Mutating a nanobody against a DUF7673 domain-containing protein

The target is a DUF7673 domain-containing protein from Betaproteobacteria, and the binder is a 124-residue nanobody (VHH). Nothing here is measured: the structures are predictions, and every binding outcome is inferred from them.

Target sequence: MTENPNAGAAALPPAMQAPMVSSHPDPEVRAAFNRMYEERARREAERPKVDAEGREALGRLFKVAQSDTGQARRVAAFLLGCYNGERFPFDLTDFRGLDYGLFDDCLLVLRMDYQPRQEVHRYFDQGGLRFEQLAKDHGLTDVYKLRRELDDLRAGRGPG

Starting nanobody: QVQLQESGGGLVQAGGSLRLSCAASEHSYAISFVGWFRQAPGKEREFVAAIKLSDGSTYYADSVKGRFTISRDNAKRTQYLQMSSLKPEDTAVYYCAASLARRLWYNAEQWDYWGQGTQVTVSS

Predicted structure:
């Protein structure tokens, strides 16, 4: 599992290269710019750890989603929501049904996926097929497929 | 497996127009974006244009805005790239593509299905 190597490693991000001094005459505005640059720099420094922990959590969650435990469907629904929330909407109250460790793993994935380097399925070999199969295995509703089937039935093109 | 087939490439004079077509072998509810990339010799594959299938939104690289138009016939599972005001810099192999991704459509590495490519050559 690899991302585009060295694409961003050759130079510091613009925020990392920015001078720490704003020339704005208002001291409160200068302070606000400095706080913004410091926060941006802190987040960039954390990215390797956030991505590493998120990737490992994603792997653990996928394994749980493939199991026959009572929480597997809820974990699968979360993963499919990250993958394509327009097709597979995720009910946030389903988090209340997860054990602490699974919920913490979901949060790690969300932290990584907040500013993603790649889509969640790209972390897996043949990830598109694997995520689609996961949805089928749990009977998760694909909203676009359902809408199409309803339109076909209304037009007299349905199965029967 | 979705298979993509491009057509419509060729040789064209600068300032001319060309229309590329790309047909998909089968329907897939999983596809979020369809689009076009291009690759000139010795360069990386770069984004040209895309359509988000859920709402029909279109996206273009800055280098082609105003000159290229992407469109889609969903019933035929075919996307088109209408290229106008062509420049020698547009010379490349053009690739049709489809993606499961929802957010990283500009990044070629995030696209899941690719055609074999069709050559477009713009002579000066």
């Amino acid at each position: 599992m690899t991302e585009n190597p060295n694409a961003g490693a050759a130079a510091l991000p613009p925020a990392m290269q920015a001078p720490m001094v704003s020339s704005h005459p208002d001291p409160e505005v200068r302070a606000a710019f400095n706080r913004m640059y410091e926060e941006r720099a802190r987040r960039e420094a954390e990215r390797p750890k956030v991505d590493a922990e998120g990737r490992e959590a994603l792997g653990r969650l996928f394994k749980v989603a493939q199991s026959d435990t009572g929480q597997a469907r809820r974990v699968a629904a979360f993963l499919l929501g990250c993958y394509n929330g327009e097709r597979f909407p995720f009910d946030l109250t389903d988090f209340r049904g997860l054990d602490y460790g699974l919920f913490d793993d979901c949060l790690l994935v969300l932290r990584m996926d907040y500013q993603p380097r790649q889509e969640v399925h790209r972390y897996f070999d043949q990830g598109g097929l694997r995520f689609e199969q996961l949805a089928k295995d749990h009977g998760l509703t694909d909203v676009y497929k359902l809408r199409r089937e309803l339109d076909d039935l209304r037009a007299g093109r349905g199965p029967g | 497996q979705v298979q993509l087939q491009e057509s419509g490439g060729g040789l064209v004079q600068a300032g001319g127009s060309l229309r590329l077509s790309c047909a998909a072998s089968e329907h897939s509810y999983a596809i979020s974006f369809v689009g076009w990339f291009r690759q000139a010799p010795g360069k990386e594959r770069e984004f040209v244009a895309a359509i988000k299938l859920s709402d029909g939104s279109t996206y273009y690289a800055d280098s082609v805005k105003g000159r290229f138009t992407i469109s889609r016939d969903n019933a035929k599972r075919t996307q088109y790239l209408q290229m106008s005001s062509l420049k020698p810099e547009d010379t490349a192999v053009y690739y049709c593509a489809a993606s499961l991704a929802r957010r990283l459509w500009y990044n070629a590495e995030q696209w899941d299905y690719w055609g074999q490519g069709t050559q477009v050559t713009v002579s000066s």

Residues are numbered sequentially along each chain, without an antibody numbering scheme. The starting design sits mainly on its CDR3, where L100 lies against target Y83, H121 and G128, and A101, R103, L104 and Q110 gather around target E119. Binder R102 and D112 form salt bridges with target E86 and R122, respectively. From CDR2, K52 and S54 also reach target E86. In CDR1, Y29 meets target R87, K145 and R148, A30 rests on target E132, and S32 hydrogen-bonds to target N84.

Round 1. With A30Y and L104Y together, predicted affinity decreases. Binder A30 originally touches target E132, while L104 lies across target Q118 and E119. Neither tyrosine can be placed reliably. The rings may be too bulky for these spots, but the pair doesn't tell us which one matters. The starting design stays.

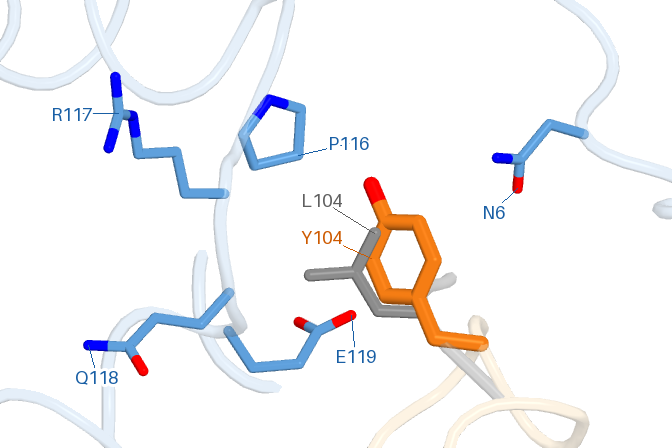
L104Y beside target Q118 and E119, with the old side chain in gray, the new one in orange and target residues in blue. Only one of the repeated predictions is pictured each time, with dashes for its possible hydrogen bonds; some don't hold up in repeat predictions, and the text doesn't count them.

Round 2. Combining A30P and S32R in CDR1 is predicted to impair binding. Proline restricts the backbone where alanine touches target E132, and arginine replaces the short hydroxyl that bonds to target N84. The variant's pose is uncertain, so loop strain and crowding are only possible explanations. Both mutations are dropped.

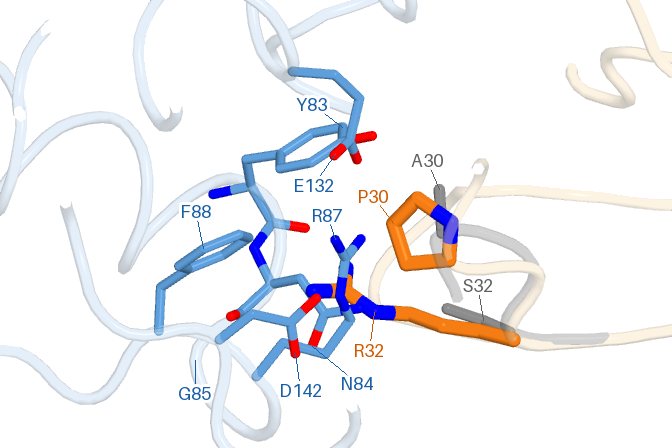
A30P and S32R, laid onto the earlier design's pose, near target N84, R87 and E132.

Round 3. The Y29W and L100W variant is predicted to bind worse than the start. Binder Y29 leans on target K145 and R148, with a backbone hydrogen bond to R87, and binder L100 fits against target Y83, H121 and G128. Tryptophan may need more room than one or both sites offer, though there is no dependable pose to check. Neither is kept.

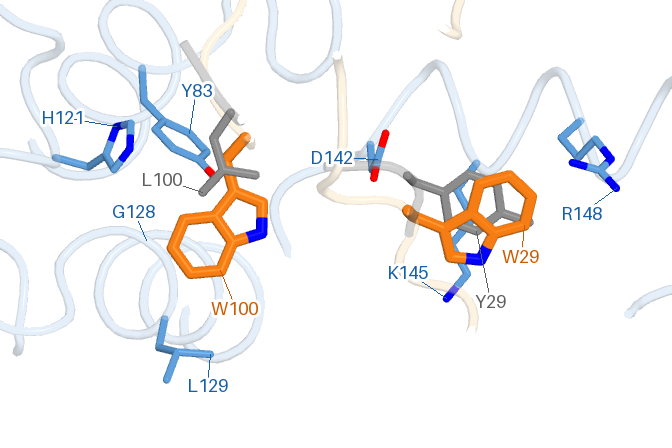
Y29W and L100W with target Y83, H121, G128, K145 and R148.

Round 4. L104Q goes in alone, and predicted affinity falls. The leucine's partners, target Q118 and E119, are polar, but their side chains have methylene groups that a hydrocarbon can rest against. Glutamine may suit that packing less well, although its own contacts are unresolved. Leucine stays.

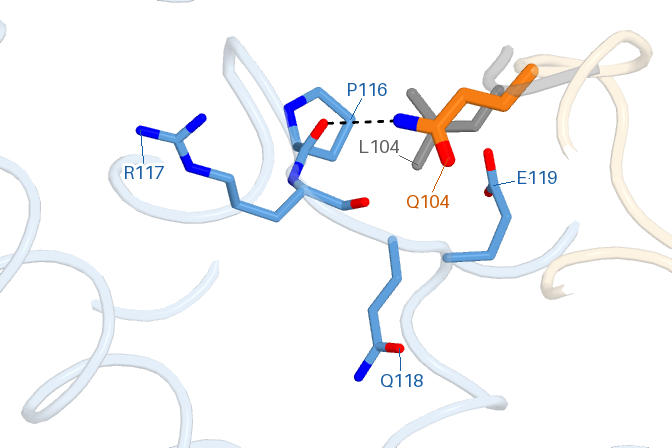
L104Q next to target P116, R117, Q118 and E119.

Round 5. Pairing A30K with S32T makes predicted affinity fall sharply. On paper, lysine could pair with target E132, which the alanine touches, and threonine keeps a hydroxyl for target N84. The model gives no trustworthy placement for either. Repulsion from target R87 or crowding by threonine's extra methyl could contribute. The start remains the best design so far.

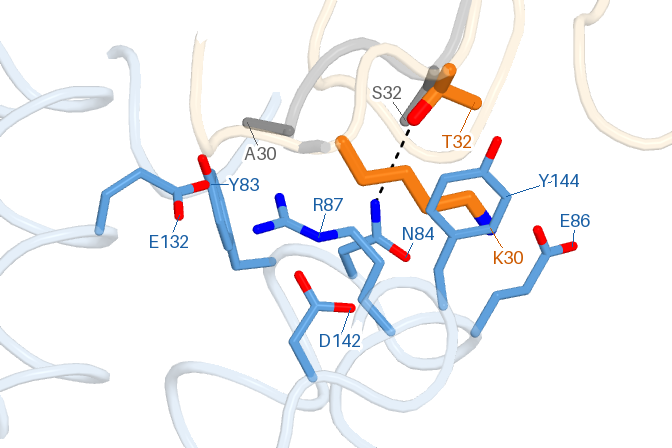
A30K and S32T near target N84, E86, R87 and E132.

Round 6. The single mutation D112N is predicted to bind much worse. Binder D112 hydrogen-bonds to target H121 and forms a salt bridge with target R122. Asparagine has nearly the same shape but no charge, and the variant has no well-defined pose. The likely reading is that this site needs the negative charge, and D112 is retained.

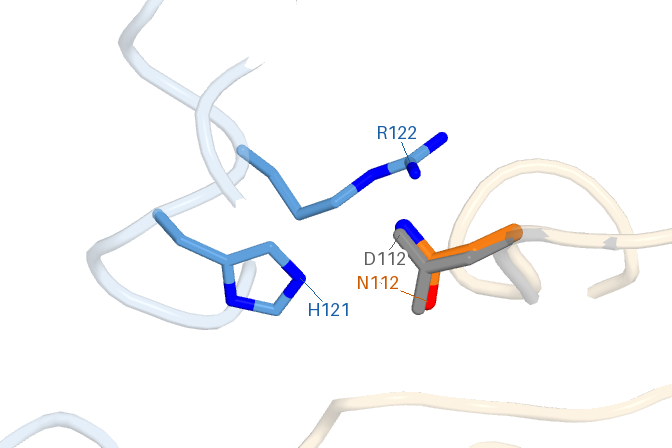
D112N, laid onto the earlier design's pose, with target H121 and R122.

Round 7. Y29R comes with R103K, and predicted affinity decreases. The first puts a positive charge where tyrosine meets target R87, K145 and R148, so repulsion is plausible. The second keeps its charge but loses the guanidinium that bridges to target D113 and E119. The new contacts are uncertain, and the two effects can't be separated. Both mutations are discarded.

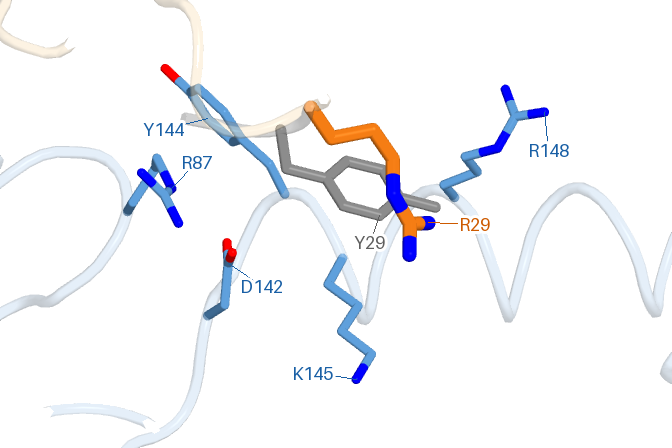
Y29R among target R87, Y144, K145 and R148.

Round 8. With W105Y and Q110M together, predicted affinity increases. Binder W105 has no consistent partner, whereas Y105 lies against target E119 and hydrogen-bonds to it, a natural job for a phenol beside a carboxylate. M110 keeps the packing on target Q118 but gives up glutamine's hydrogen bond to the E119 backbone. Elsewhere, binder S32 loses its bond to target N84, R103 its salt bridge to target D113, and L104 its contact with target Q118. The tyrosine may outweigh these losses, but neither mutation is tested alone. The pair becomes the best design so far.

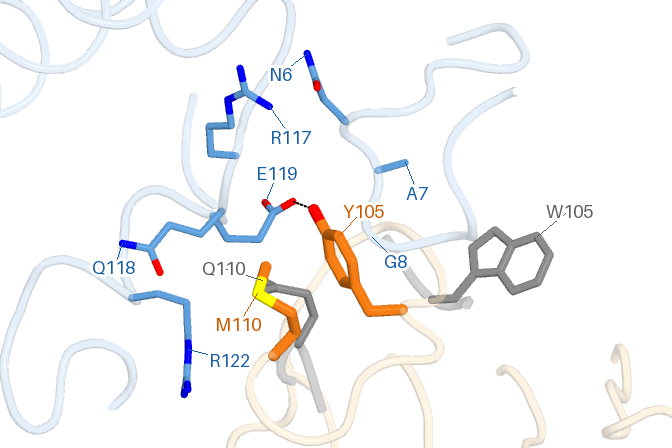
W105Y and Q110M with target A7, Q118, E119 and R122.

Round 9. Adding A30M to that design is predicted to improve binding. Alanine reaches only target E132, while methionine keeps that contact and extends to target L129. A flexible, nonpolar side chain meeting a leucine is a reasonable source of the gain. A30M is carried forward with W105Y and Q110M.

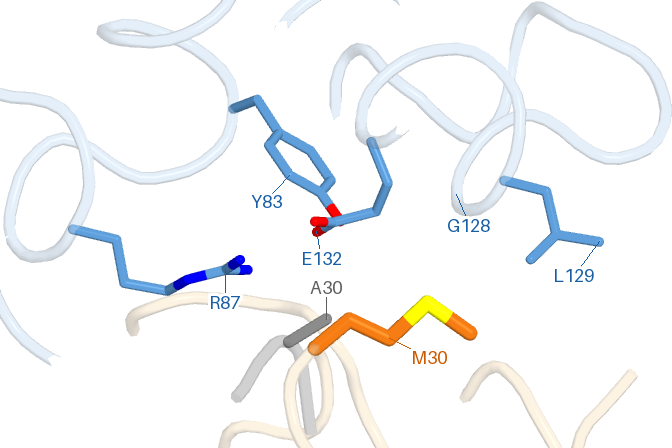
A30M beside target G128, L129 and E132.

Round 10. A101P is predicted to impair binding severely. Binder A101 sits against target E119, between L100 and R102, which both contact the target too. Proline removes the backbone NH and limits the loop's angles, so it may disturb this whole stretch, though the model can't settle on where it goes. Alanine stays.

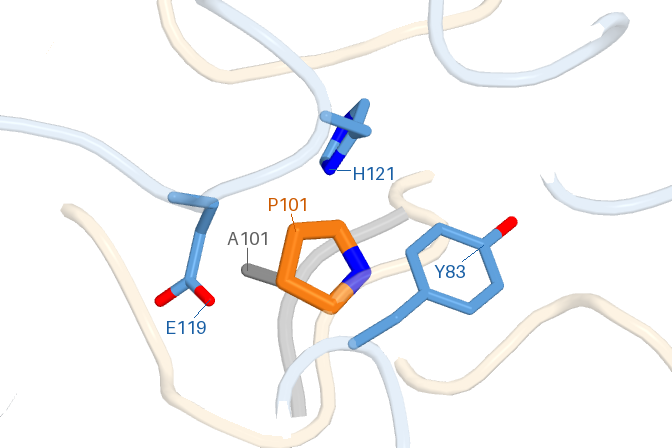
A101P with target Y83, E119 and H121.

Round 11. Y106N leaves predicted affinity about the same. The tyrosine has no stable target contact at this stage, and the asparagine touches target M1 at the very start of the chain. Chain ends are often mobile, which may be why this contact adds little. The best design so far keeps Y106.

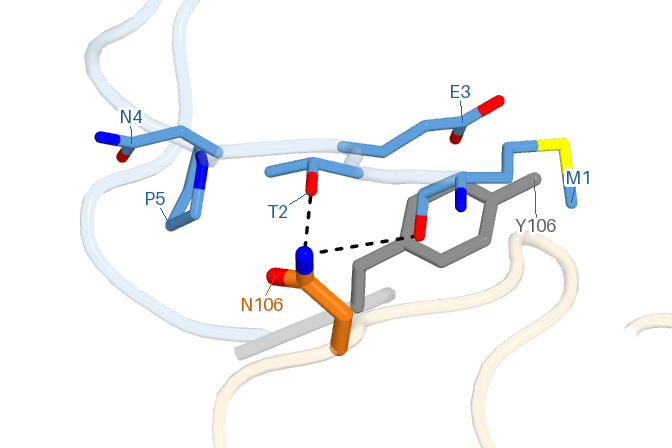
Y106N near target M1, T2, E3, N4 and P5.

Round 12. When M30S is combined with N107V, predicted affinity decreases steeply. Serine gives up methionine's packing on target L129 and E132 and makes a backbone hydrogen bond to target R87. V107 touches target T2, where asparagine has no lasting contact, and binder L100 picks up target G128. Losing the methionine's packing would fit round 9, but the valine may share the blame. Neither mutation is kept.

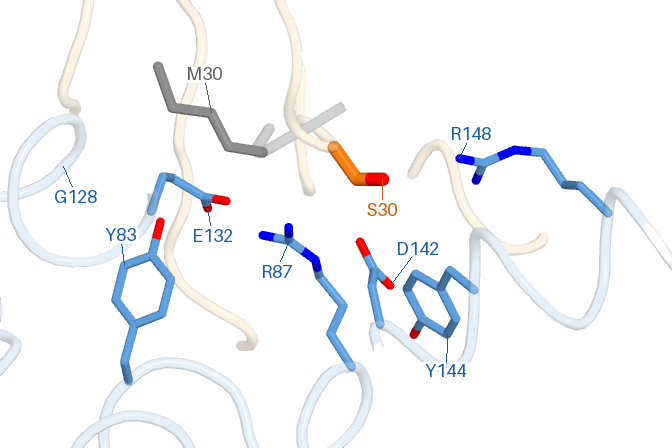
M30S with target Y83, R87, G128 and E132.

Round 13. A variant carrying A101L and D112A is predicted to bind far worse. Leucine adds bulk where binder A101 meets target E119, and alanine at 112 removes the carboxylate that engages target H121 and R122. No reliable pose emerges. Round 6 suggests that losing the charge could be enough, so this says little about leucine at 101. Both are dropped.

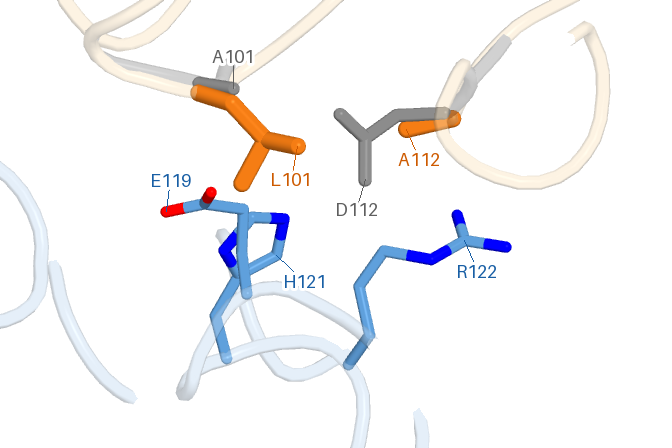
A101L and D112A, laid onto the earlier design's pose, with target E119, H121 and R122.

Round 14. Y105G brings a large fall in predicted affinity. Glycine has neither the ring that rests on target E119 nor the hydroxyl to bond with it, and it also makes the loop more flexible. The variant's placement is unclear, but this single mutation supports the idea that the side chain at 105 matters. Y105 stays.

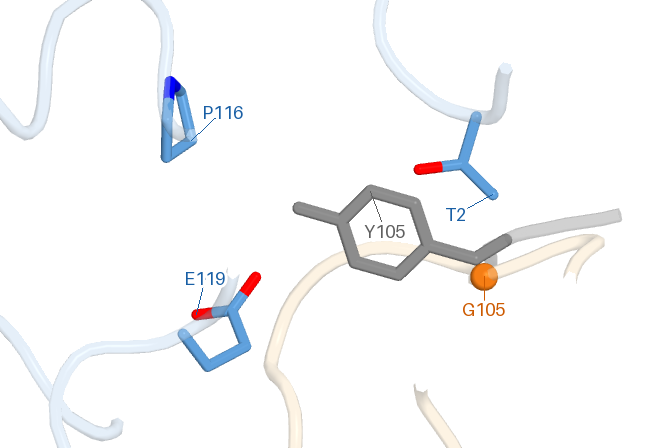
Y105G near target T2, P116 and E119.

Round 15. With S32P and R103Y together, predicted affinity rises sharply. By now binder S32 only grazes target N84, and R103 only brushes target P5 and E119, so there seems little to lose at either position. P32 packs against target Y144, a favorable kind of pairing between proline and an aromatic ring, while Y103 makes only faint contact with target M1, T2 and E3. The pose also shifts: binder M30 leaves target L129 and E132 for Y144, and binder M110 gains a backbone hydrogen bond to target R122. Nonpolar packing around Y144 may explain the gain, but neither mutation can take the credit alone. Both are kept.

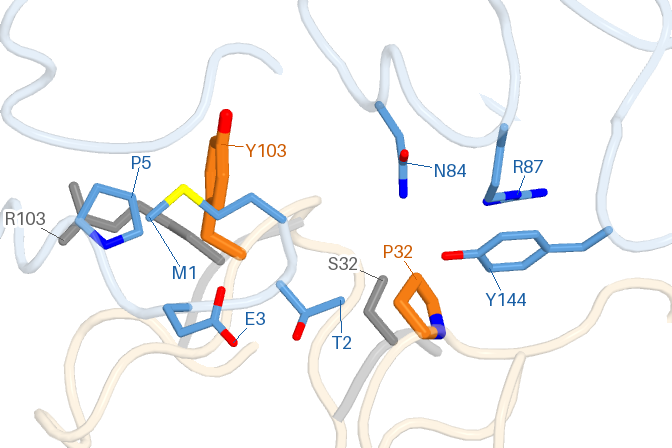
S32P and R103Y with target M1, T2, E3, N84 and Y144.

The round 15 design is the best overall and is predicted to bind far better than the start. It carries A30M, S32P, R103Y, W105Y and Q110M, and its interface is modelled with confidence.

Final nanobody: QVQLQESGGGLVQAGGSLRLSCAASEHSYMIPFVGWFRQAPGKEREFVAAIKLSDGSTYYADSVKGRFTISRDNAKRTQYLQMSSLKPEDTAVYYCAASLARYLYYNAEMWDYWGQGTQVTVSS

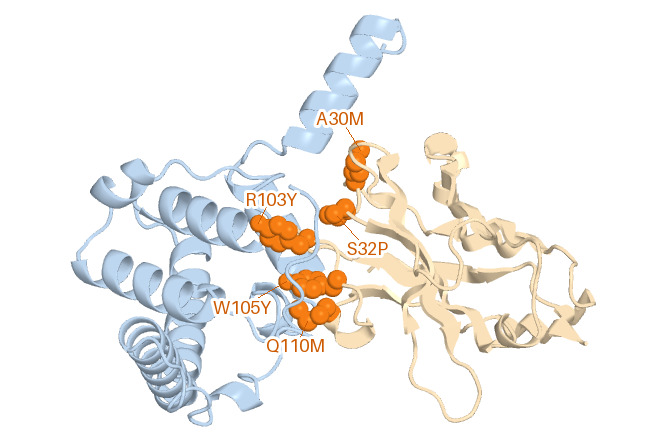
The whole final complex, with the target in pale blue, the binder in pale orange and the side chains that differ from the start as orange spheres.

So what does this target want? The predictions favor a CDR3 built around target Q118, E119, H121 and R122. The clearest preferences are an acidic side chain at binder 112 for H121 and R122, a tyrosine at 105 for E119, and alanine over proline at 101. Binder L100 supplies packing on target Y83 and H121, M110 covers target Q118, and both E109 and M110 make backbone hydrogen bonds to target R122. Binder K52 and R102 pair with target E86 in both the starting and final designs, which suggests keeping them basic, although neither is ever mutated.

In CDR1, the predictions favor nonpolar packing on target Y144 from M30 and P32, joined by S54 from CDR2, while binder Y29 rests on target E132. They disfavor neutralizing D112, putting proline at 101, stripping 105 down to glycine and, in the starting pose, replacing L104 with glutamine. Variants that add positive charge to CDR1, or tryptophans at 29 and 100, are also predicted to bind worse, but those mutations all come in pairs, so treat them as weaker warnings.